A minibinder for a cyclic nucleotide-binding domain, edit by edit

We start with a minibinder of 69 residues that lays its first and third helices across a patch of strands and loops. That patch belongs to our target, a cyclic nucleotide-binding domain-containing protein from Pseudomonadota.

Here is the target: MNLAELFRHETDLQPLQAGQTLFNEGEKGELMYVLMSGQASIFVRGKLVEIAEAGAMVGEMAMIDDVTRTATVIAMTDCTLLPLDRRRFNFLVQQTPNFALHVMRVIADRLRRVDAIL

And here is the starting design: DFIFLKGPGSMEPVFRAAVQLALDGKDKEAIEVFERLLKESENFPGDSEQKIRAAAKELLDILEKAAAQ

Folding the sequences together gives this model.
Amino acid sequence: MNLAELFRHETDLQPLQAGQTLFNEGEKGELMYVLMSGQASIFVRGKLVEIAEAGAMVGEMAMIDDVTRTATVIAMTDCTLLPLDRRRFNFLVQQTPNFALHVMRVIADRLRRVDAIL
Amino acid sequence: DFIFLKGPGSMEPVFRAAVQLALDGKDKEAIEVFERLLKESENFPGDSEQKIRAAAKELLDILEKAAAQ
């Protein structure tokens, strides 16, 4: 599933400049984000675990009742992001069941990466 | 050994090499490359160079803090 293609017509994108932090591990945040352009780094406990590219999601754990950030996300280039709140997320799950499967796969893959590093 | 910067245009490949080292778990090597990149680029005036420097500073900060623990 290509989330950048799915949301290609969205106009309410949030910019993030190279070197800016989207959020830090341990912070509270209620939004998930879809990376629409650029590249961002994902750190867990000081380890670089993933380079997020267009179509990637970050902050997805906030959609599963835990608003405490489990990673630090920093722009490596200028980025644009689509913010999604829980209401919009729940609507997408209802409209597009494969979206829920995609989110579960992303979480499972990230868990494996963190487990292998830490 | 990594090749030192030949000018502003060589910053991006050096930055990406440091990021790949960190992704491979080679944090000490990544830190050294980021440090060299920032030292060799401190007088480069361009906007693209400043963006690379901004990202390198933040990634280096996280890696250094983790290494100190």

Every structure and binding outcome I describe is a computer prediction, not a measurement.

On the binder's first helix, F15 and V19 rest against target M76, V19 and L23 against target I51, and A22 and L23 against target L48. Binder R16 hydrogen-bonds to target Q39, and D27, on the second helix, forms a salt bridge with target K47.

Along the third helix, binder K51 touches target A18 and pairs with target D78, A55 meets target M76, and E58 lies against target G19 and I74. Binder L59, I62, L63 and A66 together cover target F43, G46 and I74. Edits are always to the binder.

We begin with F15V, which is predicted to be a far worse binder than the starting design. The phenylalanine ring lies against target M76, and with valine the binder cannot be placed reliably. Methionine packs well against aromatic rings, and valine is probably too short to substitute.

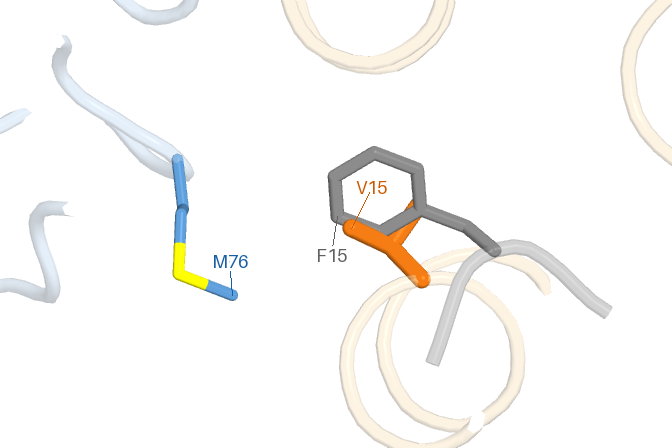
F15V beside target M76, with the old side chain gray, the new one orange and the target blue. The close-ups each come from a single predicted structure, whose polar contacts are dashed; the discussion ignores those that don't recur across predictions.

Next is A55P, and my guess from the prediction is that it weakens binding severely. The alanine touches target M76, while the proline variant has no dependable pose. Proline lacks the backbone hydrogen that a helix uses, so it may distort the third helix.

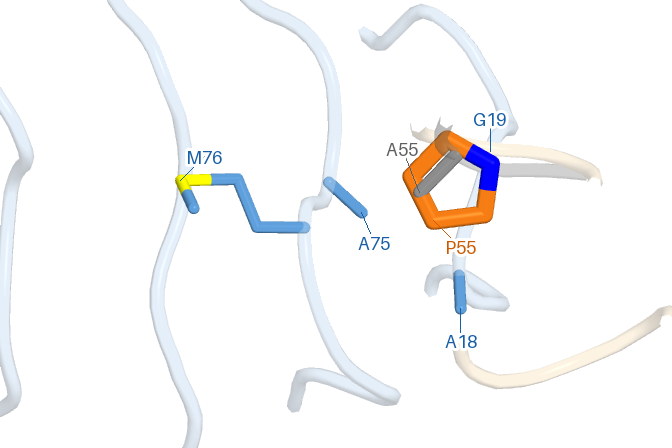
A55P with target A18, G19, A75 and M76.

I3Y, compared with the starting design, is predicted to enhance affinity. Neither side chain at this loop position keeps contact with the target, so the contacts do not explain the gain. We carry Y3 forward.

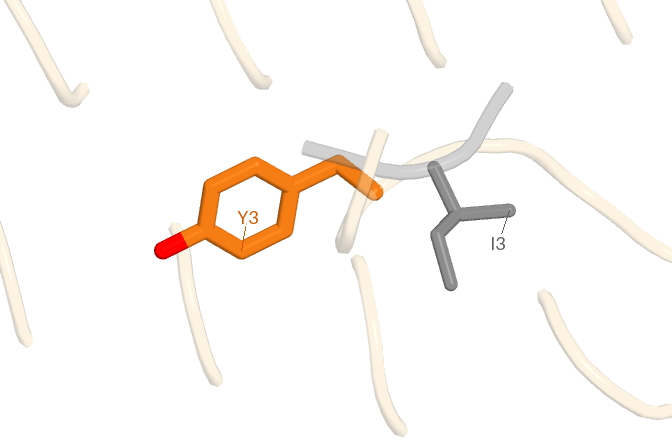
I3Y, with no target residue near enough to draw.

The candidate L23A+A54M+L63V is modelled as a far worse binder than the best design so far. Going in, L23 lies on target L48, V49 and E50, A54 grazes target A18 and G19, and L63 meets target F43. Afterwards no convincing complex emerges. Shortening the leucines plausibly costs hydrophobic packing, but we cannot separate the edits.

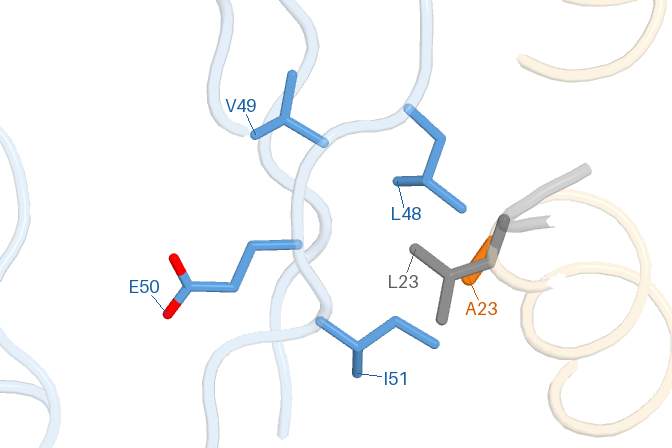
L23A with target L48, V49, E50 and I51.

For E35R+L59I, my reading of the prediction is that binding strengthens. Position 35, on the second helix, has no lasting target contact either way. I59 keeps the leucine's contact with target F43 but gives up target I74. Elsewhere, binder L23 gains target I51, I62 gains target G46, and L63 eases off target F43. The helices may settle more favorably, though neither edit can claim the credit alone. Both stay.

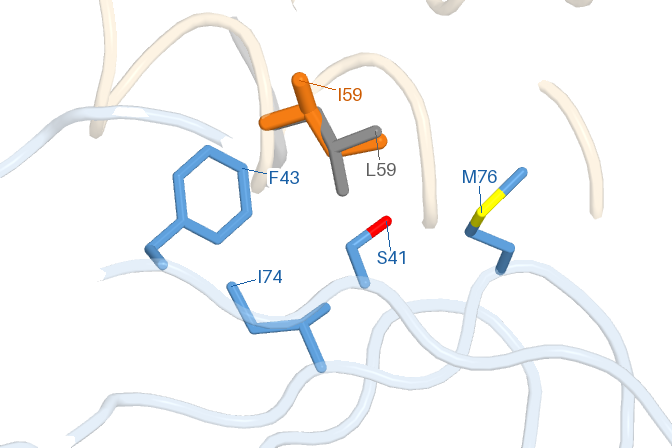
L59I with target S41, F43, I74 and M76.

R16L, compared with the best design so far, is predicted to preserve affinity. The hydrogen bond to target Q39 disappears, and leucine only brushes target M76, which suggests that the bond contributes little. We keep R16.

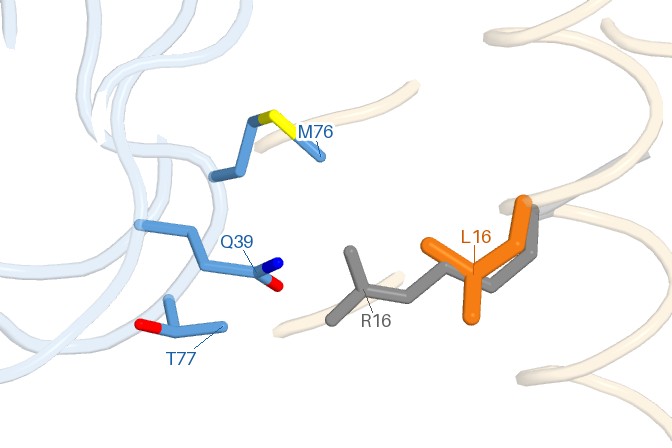
R16L with target Q39, M76 and T77.

The A22V variant is computed to be a far worse binder. Valine meets target L48 just as alanine does, but the neighboring binder L23 loses target E50. I infer that space is tight here, and that extra bulk nudges the first helix out of place.

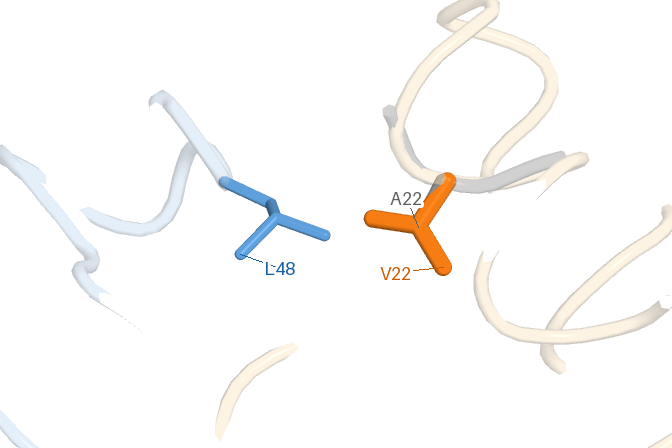
A22V beside target L48.

With V19I+A22V, I expect from the model that binding weakens. I19 still reaches target I51 and M76, and V22 still meets target L48, but binder L23 loses target E50 and I51. The setback is smaller than with A22V alone, for reasons the contacts do not reveal.

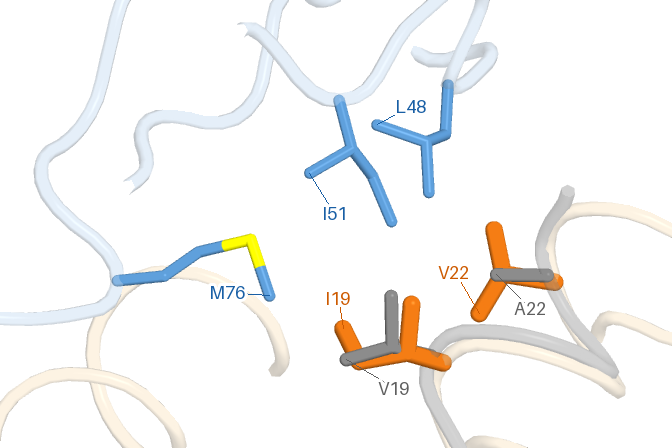
V19I+A22V with target L48, I51 and M76.

F15Y+A54S+I59E is predicted to reduce affinity sharply. The binder adopts a different pose, in which none of these positions holds on to the target, so their packing against target M76 and F43 is gone. Putting a charge on a hydrophobic face is a likely cost, although I59E is not tested alone.

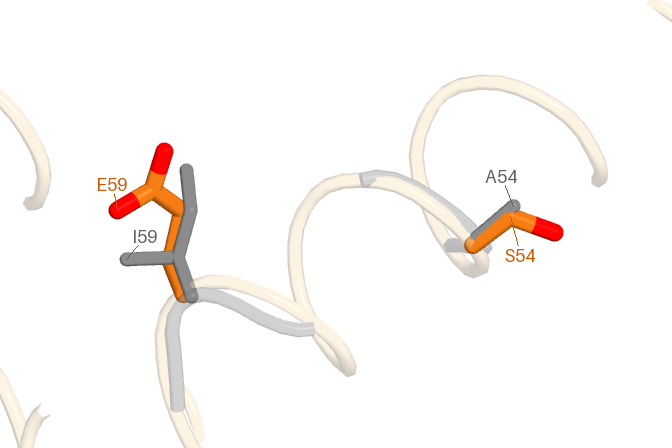
I59E and A54S, with the old binder laid onto the new pose and no target residue near enough to draw.

The candidate F15T+K51D is modelled as a much poorer binder. Threonine hardly reaches target M76. D51 still touches target A18, but the salt bridge with target D78 gives way to neighboring negative charges. Binder R16 also loses target Q39, and L23 trades target I51 for V49. Both lost packing and repulsion could contribute.

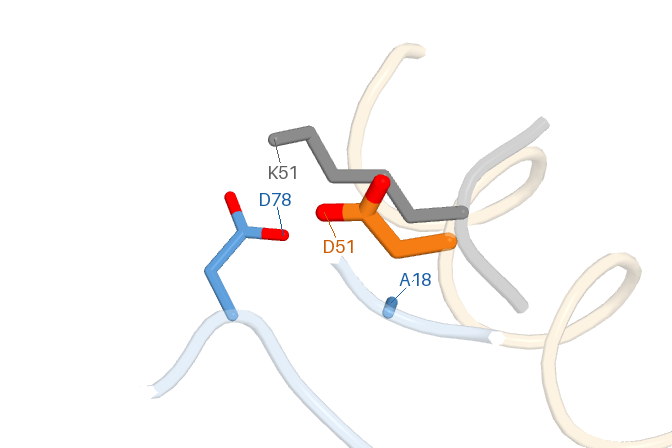
K51D with target A18 and D78.

My guess, following the prediction, is that P13R+E58S+I62V strengthens binding. Position 13, on the first helix, has no stable target contact before or after, though replacing proline may steady that helix. S58 stays against target G19 and I74 and adds a hydrogen bond to the G19 backbone, a natural role for a short hydroxyl side chain. V62 keeps target F43 and G46 while releasing I74. The gain belongs to the group, and we carry all three forward.

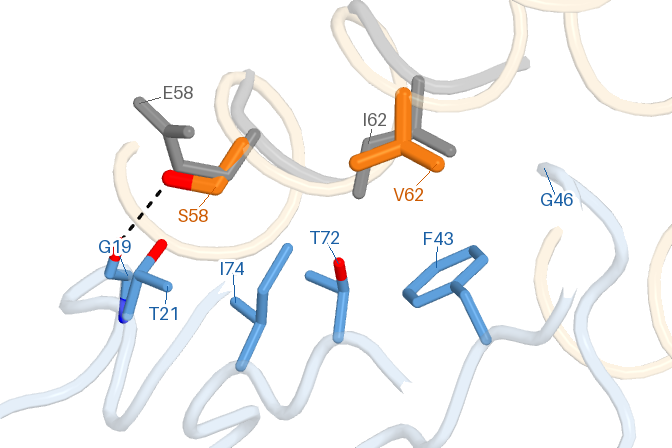
I62V and E58S with target residues including G19, F43, G46 and I74.

V19I+D27F+I59R, compared with the best design so far, is predicted to reduce affinity greatly. No trustworthy pose remains. The edits enlarge the residue facing target I51 and M76, remove the acid paired with target K47, and put a charge where isoleucine meets target F43. Any of these could matter.

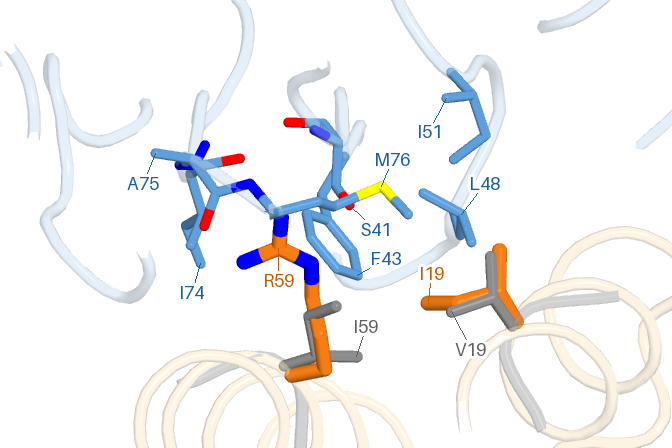
I59R and V19I laid onto the earlier design's pose, with target residues including F43, I51, I74 and M76.

The R16K+L23F+A55E variant is also computed to bind far worse. These positions previously meet target Q39, the strand from L48 to I51, and M76, respectively, and now the binder's placement is uncertain. Since position 16 tolerates leucine, I suspect the bulky ring at 23 or the larger, charged residue at 55.

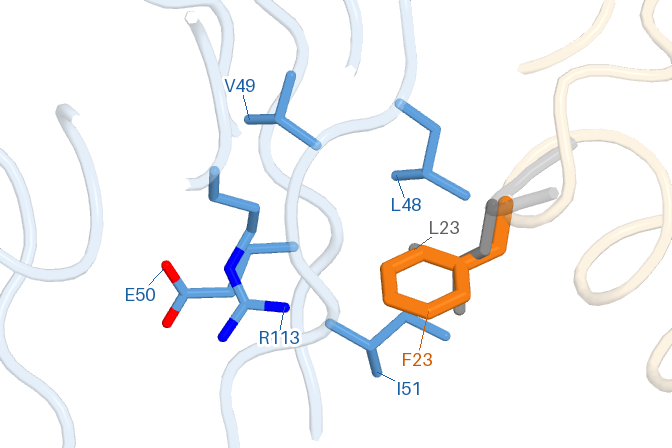
L23F with target L48, V49, E50, I51 and R113.

For V19K+L23N, I take the prediction to mean much weaker binding. K19 keeps target M76 and hydrogen-bonds to target Q39, but leaves target I51, while N23 only skims target L48. Binder F15 loses target M76, and R16 loses target Q39. A new hydrogen bond apparently cannot repay the lost hydrophobic packing.

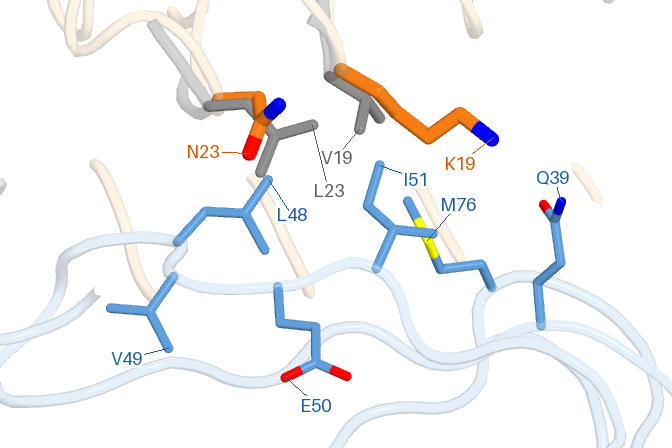
V19K+L23N with target residues including Q39, L48, I51 and M76.

R16K+A22I+A54M is predicted to lower affinity. K16 drops the bond to target Q39, I22 stays on target L48, and M54, like alanine, only grazes target A18 and G19. Binder V19 loses target I51, and L23 loses target E50. That fits crowding at position 22 again, without isolating it.

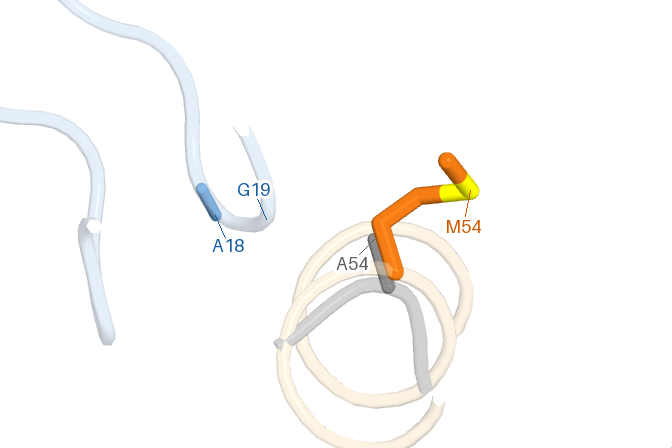
A54M with target A18 and G19.

The candidate A54L+S58N+L63I is modelled as a worse binder than the best design so far. L54 now presses on target G19, N58 retains the hydrogen bond to that residue's backbone, and I63 sits more fully on target F43. Binder I59 regains target I74, but L23 loses target E50 and A55 loses target M76. Added contact in one place seems to loosen the fit elsewhere.

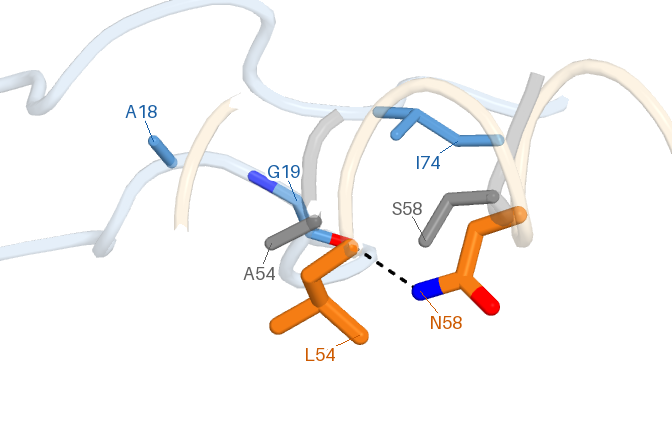
S58N and A54L with target A18, G19 and I74.

The best design overall carries I3Y+P13R+E35R+E58S+L59I+I62V. It is predicted to bind far better than the start, and its interface is modelled with confidence.

Here is its sequence: DFYFLKGPGSMERVFRAAVQLALDGKDKEAIEVFRRLLKESENFPGDSEQKIRAAAKSILDVLEKAAAQ

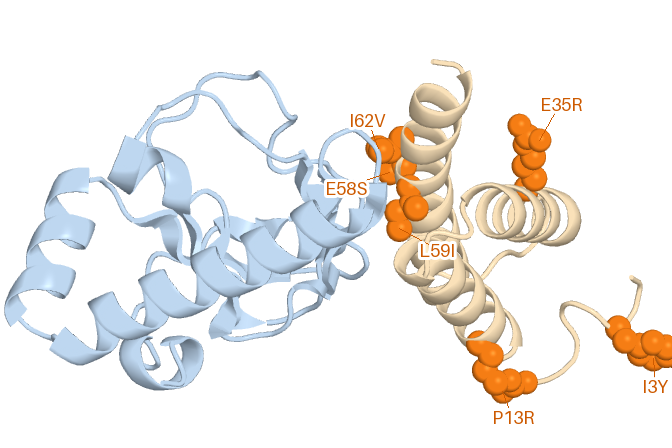
The final complex, with the target pale blue, the binder pale orange and side chains that differ from the start as orange spheres.

So what does this target want? The predictions favor a closely fitted hydrophobic face: an aromatic F15 on target M76, aliphatic V19 and L23 around target I51, and branched I59 and V62 on target F43. They favor small alanines at binder positions 22 and 55, facing target L48 and M76. Around that core, the favored design has S58 bonding to the backbone of target G19, K51 opposite target D78, and D27 opposite target K47, while binder R16 looks replaceable.

The predictions argue against shrinking binder F15, enlarging A22 or putting proline at 55. More tentatively, because those edits come in groups, they argue against polar or charged side chains at binder positions 19, 23, 55 and 59, and against an acid facing target D78.